# Mutations in an antibody Fv modelled against a sigma factor 70 region 4 domain protein

The starting design is an antibody Fv that has no well-defined placement on its target, an RNA polymerase sigma factor 70 region 4 type 2 domain-containing protein from Alphaproteobacteria. Nothing here is measured: all structures and effects on binding are computational predictions.

Target sequence: MLSALNEFNVRPTDTFKITGSGGVVSIHKTKKDGRVESLRVRANGSFQQATRFDPSQISIIERRELEVGMYASGLSQAEIADLLGISQATVSLDLRKAKKR

Starting design: VH: EVQLQESGPSLVKPSQTLSLTCSVTGDSITRNYWSWIRKFPGNKLEYMGYIDDDGDTYYHPSLKSRISITRDTSKNQHYLQLSSVTTEDTATYYCANTKKGYWGEGTLVTVSA VL: DIVLTQSPATLSVTPGDSVSLSCRASQSISLFLHWYQQKSHESPRLLIKYALAQMSGIPSRFSGSGSGTDFTLSINSVETEDFGMYFCQQSKSKSLTFGGGTKLEIK

This is the structural model for those sequences.
């Protein structure tokens, strides 16, 4: 917990979302340039998971393929949105467009 | 609960066709992609191909001349046929749905004279 | 085919150690990288999908990171049940490929 939390520095230009459920706190920080930094911490500090993802390094076609695969694997649209740093509405739209076949 | 079970002969002679069945319970084979994967001695895994929800197939190019994947939706089964086998085809064969992470128990097939 | 190179080939540790397993792709595969565990006489068990997403029922000590060509599976505080083989697999191409594996063994 401590090392990951110490590196989680929210700047005035960042947007962020904090959620809590089942004793887990999730923090998603979106940088001004669109990069996503995420931290998941169990409230008692027994678990930490930190990820970084830059959505600008993938094409829209690749993003939709990822979303289709993640959704088929059982991830919720909200979880997909958080991992990819995009809105749930964007995930919903992308999935609708991919269901054309 | 989805379960996959491979069945077929454990010993095949060189030049014969290896035929395996994957029986699926707990899900319909018309809803997902279903794959065959084999593990060689020495722990090397090789993806062989799949059959999709529409019945269309994909085969790895290295196997394309020898492989056939088919299905029988009424039995909820899909099948692997691998022709002209050699001792290098000795492996544990798995059926799987890699998108969902479902794997059968695997079946060892030995190709020997 | 996209080649996945796993390192180290063998990792000897004591229960309680934290470890990182590496998988490198011969070309960018975005997030299309998945991690499996396979213990002796068992089928592969899917741990992580799309580099980052932990599968339901997988202990929280397993986590994935990376994108593009460099990927890591981390195990925070290895337990005795974690010893076995670990494989990465890519799905960027229809020609799915697996890495050569990392054996996690007791020191």
């Amino acid at each position: 917990m401590l090392s990951a939390l110490n590196e989680f520095n929210v700047r005035p230009t960042d947007t962020f979302k904090i959620t809590g459920s089942g004793g887990v706190v999730s923090i998603h920080k979106t940088k001004k340039d669109g990069r996503v930094e995420s931290l998941r911490v169990r409230a008692n500090g027994s678990f930490q998971q930190a990820t970084r993802f830059d959505p600008s390094q993938i094409s829209i076609i690749e993003r939709r393929e990822l979303e289709v695969g993640m959704y088929a694997s059982g991830l919720s649209q909200a979880e997909i949105a958080d991992l990819l740093g995009i809105s749930q509405a964007t995930v919903s739209l992308d999935l609708r467009k991919a269901k054309k076949r | 609960e989805v379960q996959l079970q491979e069945s077929g002969p454990s010993l095949v002679k060189p030049s014969q066709t290896l035929s395996l069945t994957c029986s699926v319970t707990g899900d319909s084979i018309t809803r997902n992609y279903w794959s065959w994967i084999r593990k060689f001695p020495g722990n090397k895994l090789e993806y062989m191909g799949y059959i999709d929800d529409d019945g269309d197939t994909y085969y790895h190019p290295s196997l394309k001349s020898r492989i056939s994947i088919t299905r029988d939706t009424s039995k909820n089964q899909h099948y692997l046929q691998l022709s002209s086998v050699t001792t290098e085809d000795t492996a544990t064969y798995y059926c799987a749905n890699t998108k969902k992470g479902y794997w059968g128990e695997g079946t060892l097939v030995t190709v020997s004279a | 085919d996209i080649v996945l190179t796993q390192s180290p080939a063998t990792l000897s540790v004591t229960p309680g150690d934290s470890v990182s397993l590496s998988c490198r792709a011969s070309q960018s595969i975005s997030l299309f990288l998945h991690w499996y565990q396979q213990k002796s006489h068992e089928s592969p068990r899917l741990l992580i999908k799309y580099a980052l997403a932990q599968m339901s029922g997988i202990p929280s000590r397993f986590s994935g990171s990376g994108s593009g060509t460099d990927f890591t599976l981390s195990i925070n505080s290895v337990e005795t049940e974690d010893f076995g083989m670990y494989f990465c697999q890519q799905s960027k191409s229809k020609s799915l490929t697996f890495g050569g594996g990392t054996k996690l063994e007791i020191k």

Each step mutates the template, the best design so far. Binder residues are marked VH or VL and numbered sequentially along each chain; unmarked residues belong to the target.

## 1. VH 100 and VL 32

With phenylalanine in place of VH Lys100 (CDR-H3) and tyrosine in place of VL Phe32 (CDR-L1), the variant underperforms in silico. One mutation trades a charge for a ring and the other adds a hydroxyl. Neither design docks reliably, so contacts cannot explain the decline.

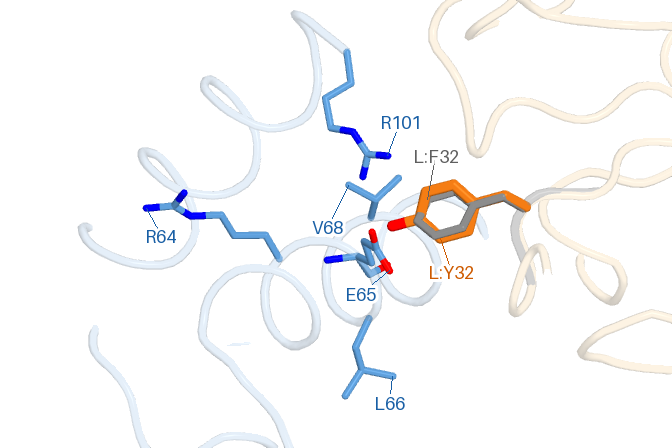
Tyrosine in place of VL Phe32, with Glu65, Leu66 and Val68 in superposed models; old side chains are gray, new ones orange and target residues blue. Dashes in these pictures mark polar contacts in a single prediction; the text follows the consensus of the predictions, so the two can differ.

## 2. VL 31 and VL 92

Aspartate in place of VL Leu31 (CDR-L1) and arginine in place of VL Lys92 (CDR-L3) give a design that is inferior by the score. A hydrophobic side chain becomes acidic and a basic one grows bulkier, while the binding site stays unresolved.

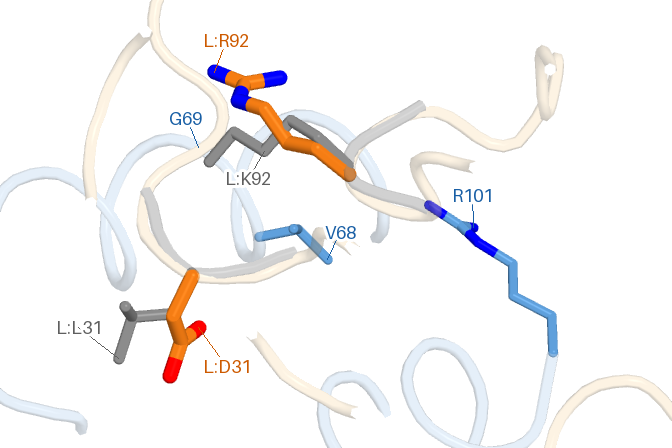
Aspartate at VL 31 and arginine at VL 92, with Val68, Gly69 and Arg101.

## 3. VL 30 and VL 52

Histidine in place of VL Ser30 (CDR-L1), together with phenylalanine in place of VL Leu52 (CDR-L2), performs on a par with the template. The two added rings bring no dependable interface and are not kept.

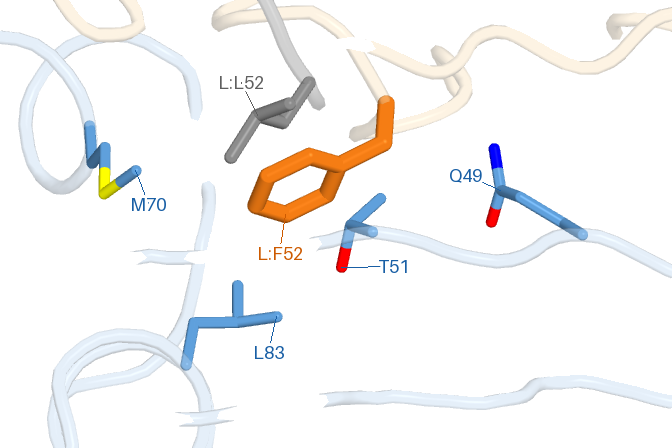
Phenylalanine in place of VL Leu52, with Gln49, Thr51, Met70 and Leu83.

## 4. VH 99 and VL 92

Glutamine in place of VH Lys99 (CDR-H3) and histidine in place of VL Lys92 underperform in silico. Both remove positive charge, but with the placement still uncertain, the loss cannot be traced to a contact. The starting design remains the template.

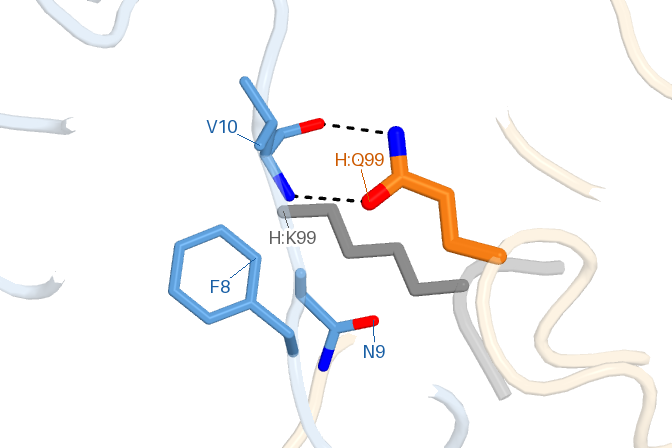
Glutamine in place of VH Lys99, with Phe8, Asn9 and Val10.

## 5. VH 99 and VL 32

Arginine in place of VH Lys99 and serine in place of VL Phe32 outperform the template in silico, and both are carried forward.

The Fv now adopts a defined position. VH Arg99 rests against Ala72 and hydrogen-bonds through its backbone to Ser73, while VL Ser32 only grazes Leu66. Removing the ring may let the light chain approach this helix, and arginine offers a broader packing surface than lysine, but their contributions cannot be separated.

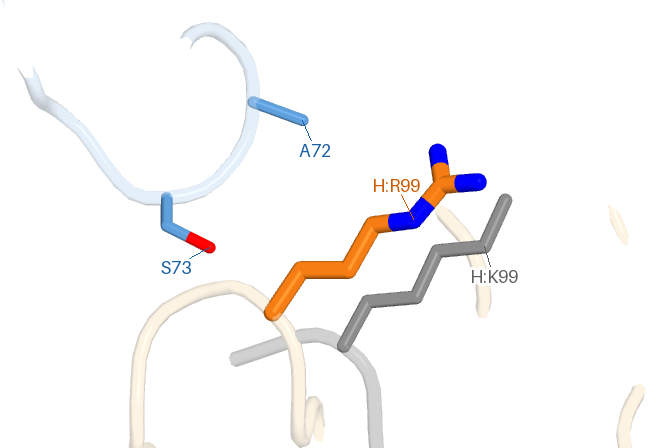
Arginine in place of VH Lys99, with Ala72 and Ser73.

## 6. VL 30 and VL 32

The variant with asparagine in place of VL Ser30 and glutamine in place of VL Ser32 is inferior by the score. In the template, VL Ser30 brushes Phe53, Ile58 and Leu66, and VL Ser32 brushes Leu66. With the two larger amides the docking becomes uncertain, perhaps because one of them crowds this hydrophobic patch.

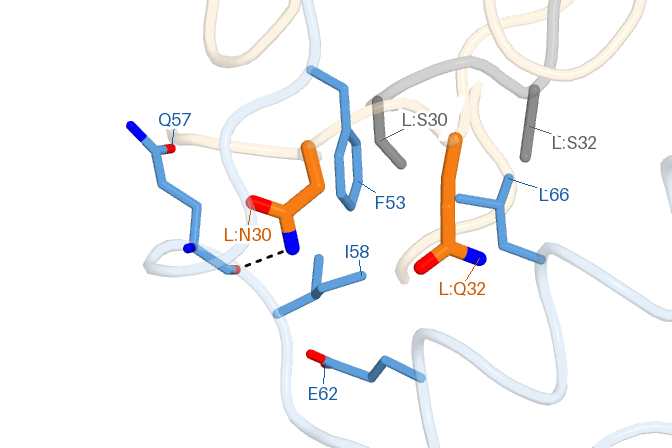
Asparagine at VL 30 and glutamine at VL 32, with Phe53, Ile58 and Leu66.

## 7. VL 31 and VL 52

Isoleucine in place of VL Leu31, combined with methionine in place of VL Leu52, underperforms in silico. VL Leu31 lies against Phe53 and Met70, and VL Leu52 against Thr51 and Leu83. The variant has no reliable placement although both replacements are hydrophobic, suggesting that shape matters at one or both sites.

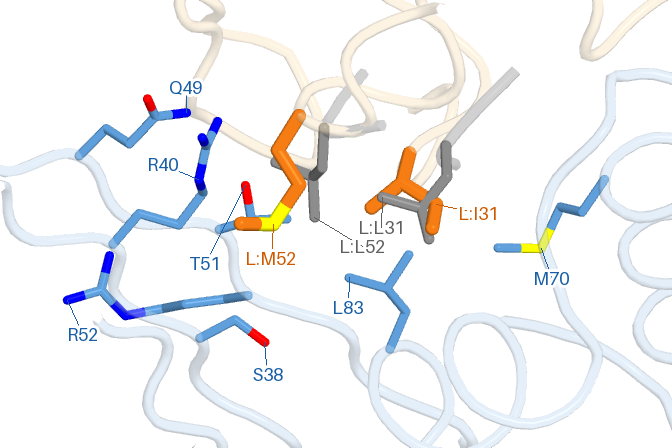
Isoleucine at VL 31 and methionine at VL 52, with Thr51, Met70 and Leu83.

## 8. VH 99 and VL 50

With leucine in place of VH Arg99 and serine in place of VL Tyr50 (CDR-L2), the design is far inferior by the score. The template's VL Tyr50 covers Leu66, Gly69 and Met70 and hydrogen-bonds to the Gly69 backbone. Glycine leaves room for a ring to lie close to the helix, a space serine cannot fill. The arginine beside Ala72 is also gone, and no settled complex remains.

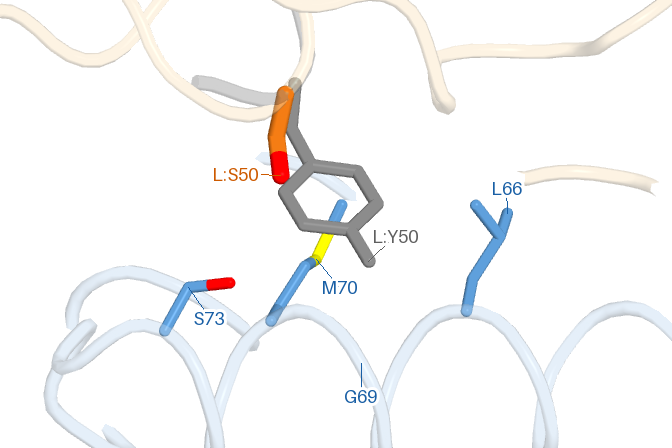
Serine in place of VL Tyr50, with Leu66, Gly69, Met70 and Ser73.

## 9. VL 32 and VL 50

Alanine in place of VL Ser32 and lysine in place of VL Tyr50 underperform by a wide margin in silico, and the docking is again unresolved. VL Ser32 has only marginal contact with Leu66, so the likelier cause is exchanging the flat tyrosine for a flexible, charged chain over a largely nonpolar surface.

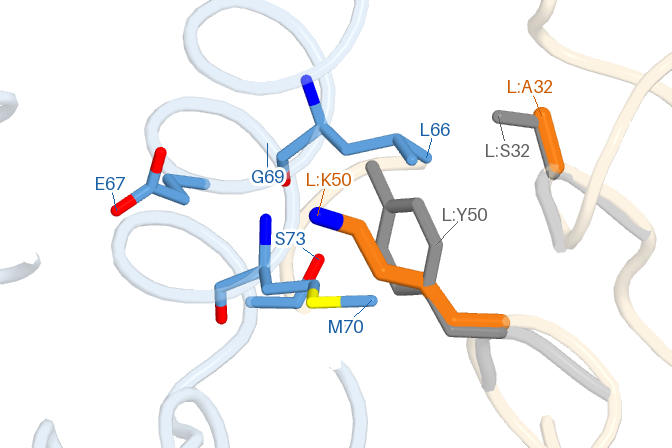
Alanine at VL 32 and lysine at VL 50, with Leu66, Gly69 and Met70.

## 10. VL 31 and VL 92

Valine in place of VL Leu31 and arginine in place of VL Lys92 prove greatly inferior by the score. Valine may be too short to reach Phe53 and Met70 as leucine does. VL Lys92 forms a salt bridge with Glu62, and arginine keeps the charge but alters its geometry. Either mutation could account for the loss of a defined placement.

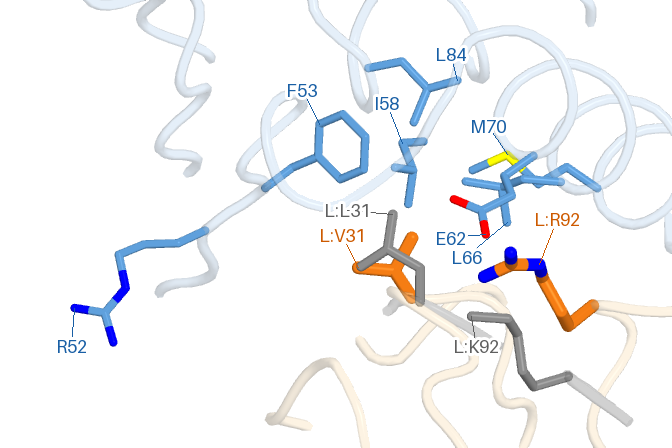
Valine at VL 31 and arginine at VL 92, with Phe53, Glu62 and Met70.

## 11. VL 31 and VL 49

Methionine in place of VL Leu31, with glutamine in place of the framework residue VL Lys49, underperforms in silico. In the template these residues meet Phe53 and Met70, and Ser73, respectively; the variant cannot be placed reliably. Unbranched methionine may fit less snugly than leucine, although the lost lysine could matter too.

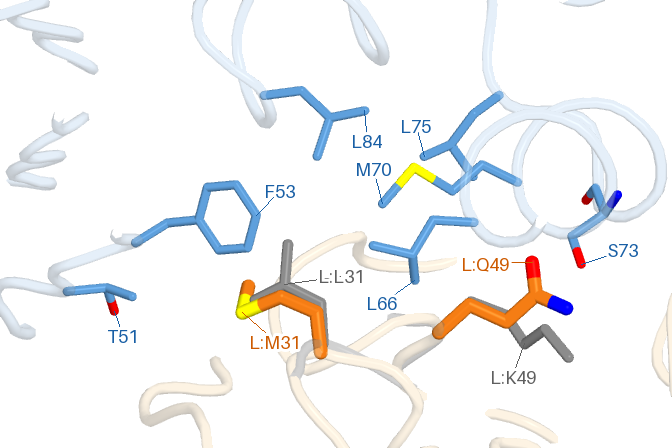
Methionine at VL 31 and glutamine at VL 49, with Phe53, Met70 and Ser73.

## 12. VL 51 and VL 52

Valine in place of VL Ala51 (CDR-L2) and methionine in place of VL Leu52 are superior by the score, and this variant becomes the template.

Alanine makes no consistent contact, whereas VL Val51 reaches Thr51. VL Met52 keeps the contact with Thr51 and exchanges Leu83 for Arg40. Fuller nonpolar coverage of these target strands may explain the gain. Methionine was also present in step 7, so its outcome appears to depend on the accompanying mutation.

Nearby, VL Tyr50 gains Ser73, VL Ser63 takes over from VL Ser65 against Gln49, and VL Ser65 hydrogen-bonds to the Ala50 backbone. The hydrogen bonds from VL Gly66 to Thr51 and VL Ser67 to Arg52 are lost.

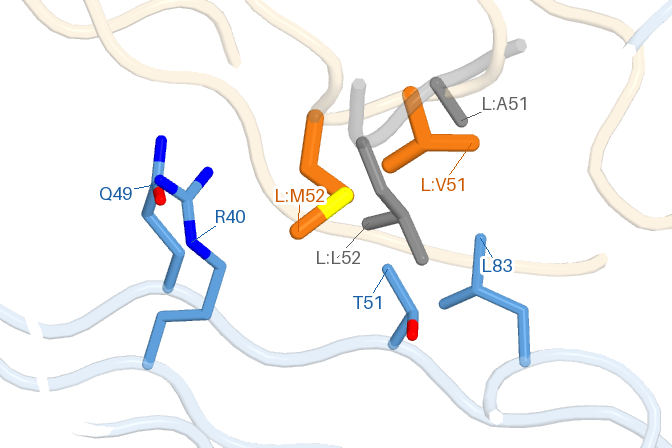
Valine at VL 51 and methionine at VL 52, with Arg40, Thr51 and Leu83.

## 13. VH 99 and VL 32

Leucine in place of VH Arg99 and phenylalanine in place of VL Ser32 underperform severely in silico. The pair undoes both gains of step 5, and the placement becomes uncertain again. The backbone bond to Ser73 does not itself require arginine, so poorer packing at Ala72 or crowding by the ring near Leu66 is a more plausible cause.

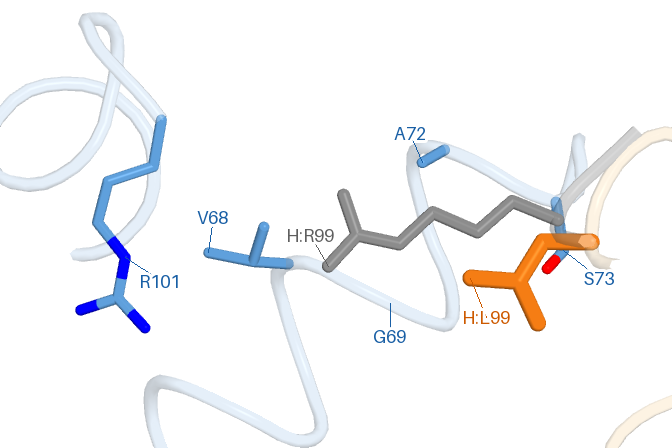
Leucine in place of VH Arg99, with Gly69, Ala72 and Ser73.

## 14. VL 28 and VL 30

With histidine in place of VL Ser28 (CDR-L1) and asparagine in place of VL Ser30, the design outperforms the template in silico and replaces it.

VL Ser28 has no persistent partner, but VL His28 leans on Gln57. Where serine only skims Phe53 and Leu66, VL Asn30 sits against Phe53 and Asp54 and hydrogen-bonds to the Asp54 backbone. These longer polar side chains seem well suited to a target loop with accessible backbone groups. The backbones of VL Gly64 and VL Gly66 also gain hydrogen bonds to Gln49 and Thr51, while VL Tyr50 loses Ser73. In hindsight, the glutamine at VL 32 is the likelier liability in step 6.

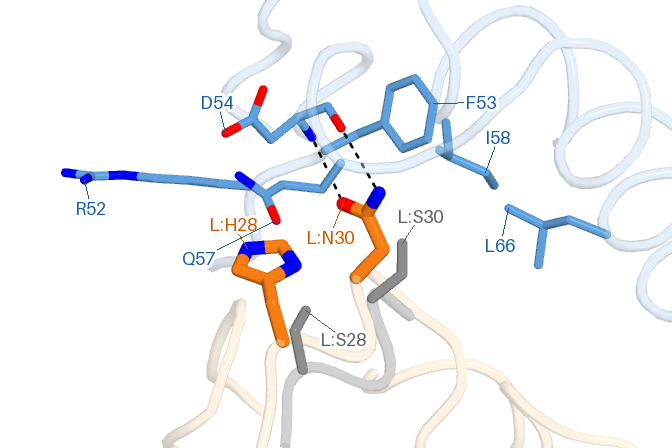
Histidine at VL 28 and asparagine at VL 30, with Phe53, Asp54 and Gln57.

## 15. VL 31 and VL 50

Glycine in place of VL Leu31 and phenylalanine in place of VL Tyr50 yield a design far inferior by the score, with no dependable docking. Glycine removes the side chain that contacts Thr51, Phe53 and Met70. Phenylalanine keeps the ring but lacks the hydroxyl that presumably bonds to the backbone of Gly69 and Met70. The pairing leaves the value of that hydroxyl alone unknown.

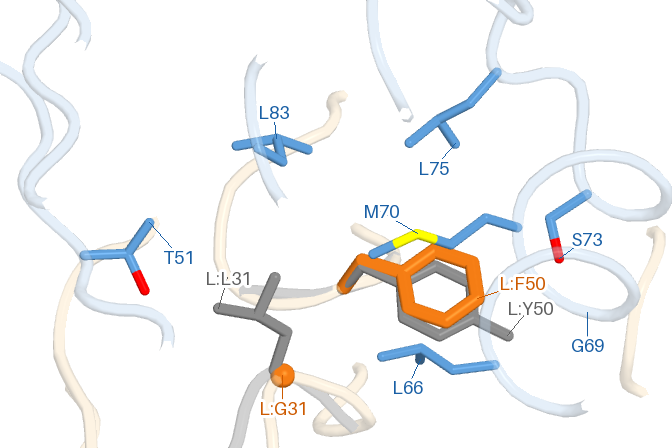
Glycine at VL 31 and phenylalanine at VL 50, with Thr51, Gly69 and Met70.

## 16. VL 28 and VL 30

Serine in place of VL His28 and histidine in place of VL Asn30 underperform in silico. VL Ser28 no longer reaches Gln57. VL His30 meets Gln57 and Ile58 but gives up Phe53 and Asp54, including the hydrogen bond, which suggests that the amide fits this loop better.

VL Tyr50 regains Ser73 and VL Ser65 touches Ala50. However, VH Lys100 loses its packing against Ala72, and the backbone bonds of VL Gly64 and VL Gly66 to Gln49 and Thr51 disappear.

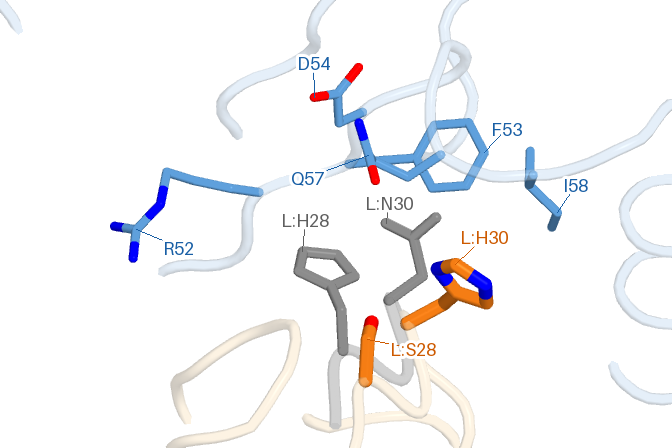
Serine at VL 28 and histidine at VL 30, with Phe53, Asp54, Gln57 and Ile58.

## The resulting design and what the target favors

The best design is that of step 14, which carries VH Arg99 and VL His28, Asn30, Ser32, Val51 and Met52. It is far superior to the start by the score, although its interface is predicted with only moderate confidence.

Final design: VH: EVQLQESGPSLVKPSQTLSLTCSVTGDSITRNYWSWIRKFPGNKLEYMGYIDDDGDTYYHPSLKSRISITRDTSKNQHYLQLSSVTTEDTATYYCANTRKGYWGEGTLVTVSA VL: DIVLTQSPATLSVTPGDSVSLSCRASQHINLSLHWYQQKSHESPRLLIKYVMAQMSGIPSRFSGSGSGTDFTLSINSVETEDFGMYFCQQSKSKSLTFGGGTKLEIK

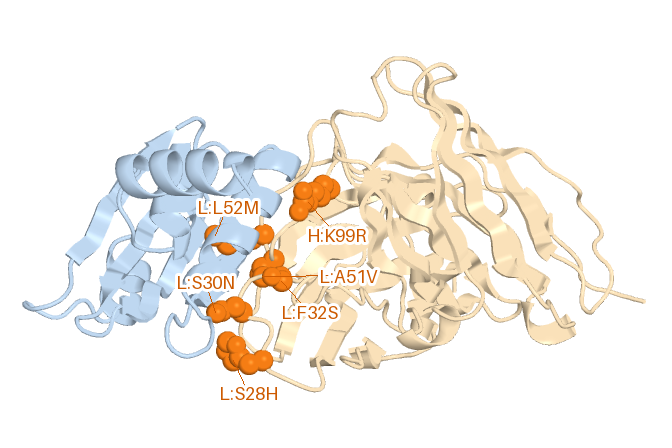
The final complex, with the target pale blue, the binder pale orange and side chains that differ from the start as orange spheres.

The predictions favor an interface carried mainly by VL. At its center, tyrosine at VL 50 lies over Leu66, Gly69 and Met70 and bonds to the helix backbone, while leucine at VL 31 fits against Thr51, Phe53 and Met70. Arginine at VH 99 covers Gly69 and Ala72, supported by lysine at VH 100.

On the strands, the models favor nonpolar valine and methionine at VL 51 and 52, around Thr51. The serines and glycines of VL 63 to 67 run along Gln48 to Arg52, making several backbone hydrogen bonds. The loop from Asp54 to Gln57 suits polar residues, with asparagine at VL 30 and histidine at VL 28, while serine is preferred at VL 32.

The predictions disfavor replacing VL Leu31 or VL Tyr50, even with close analogues, as well as leucine at VH 99, bulky residues at VL 32, and arginine or histidine at VL 92. Because every mutation was tested in a pair, these preferences remain inferences about the individual positions.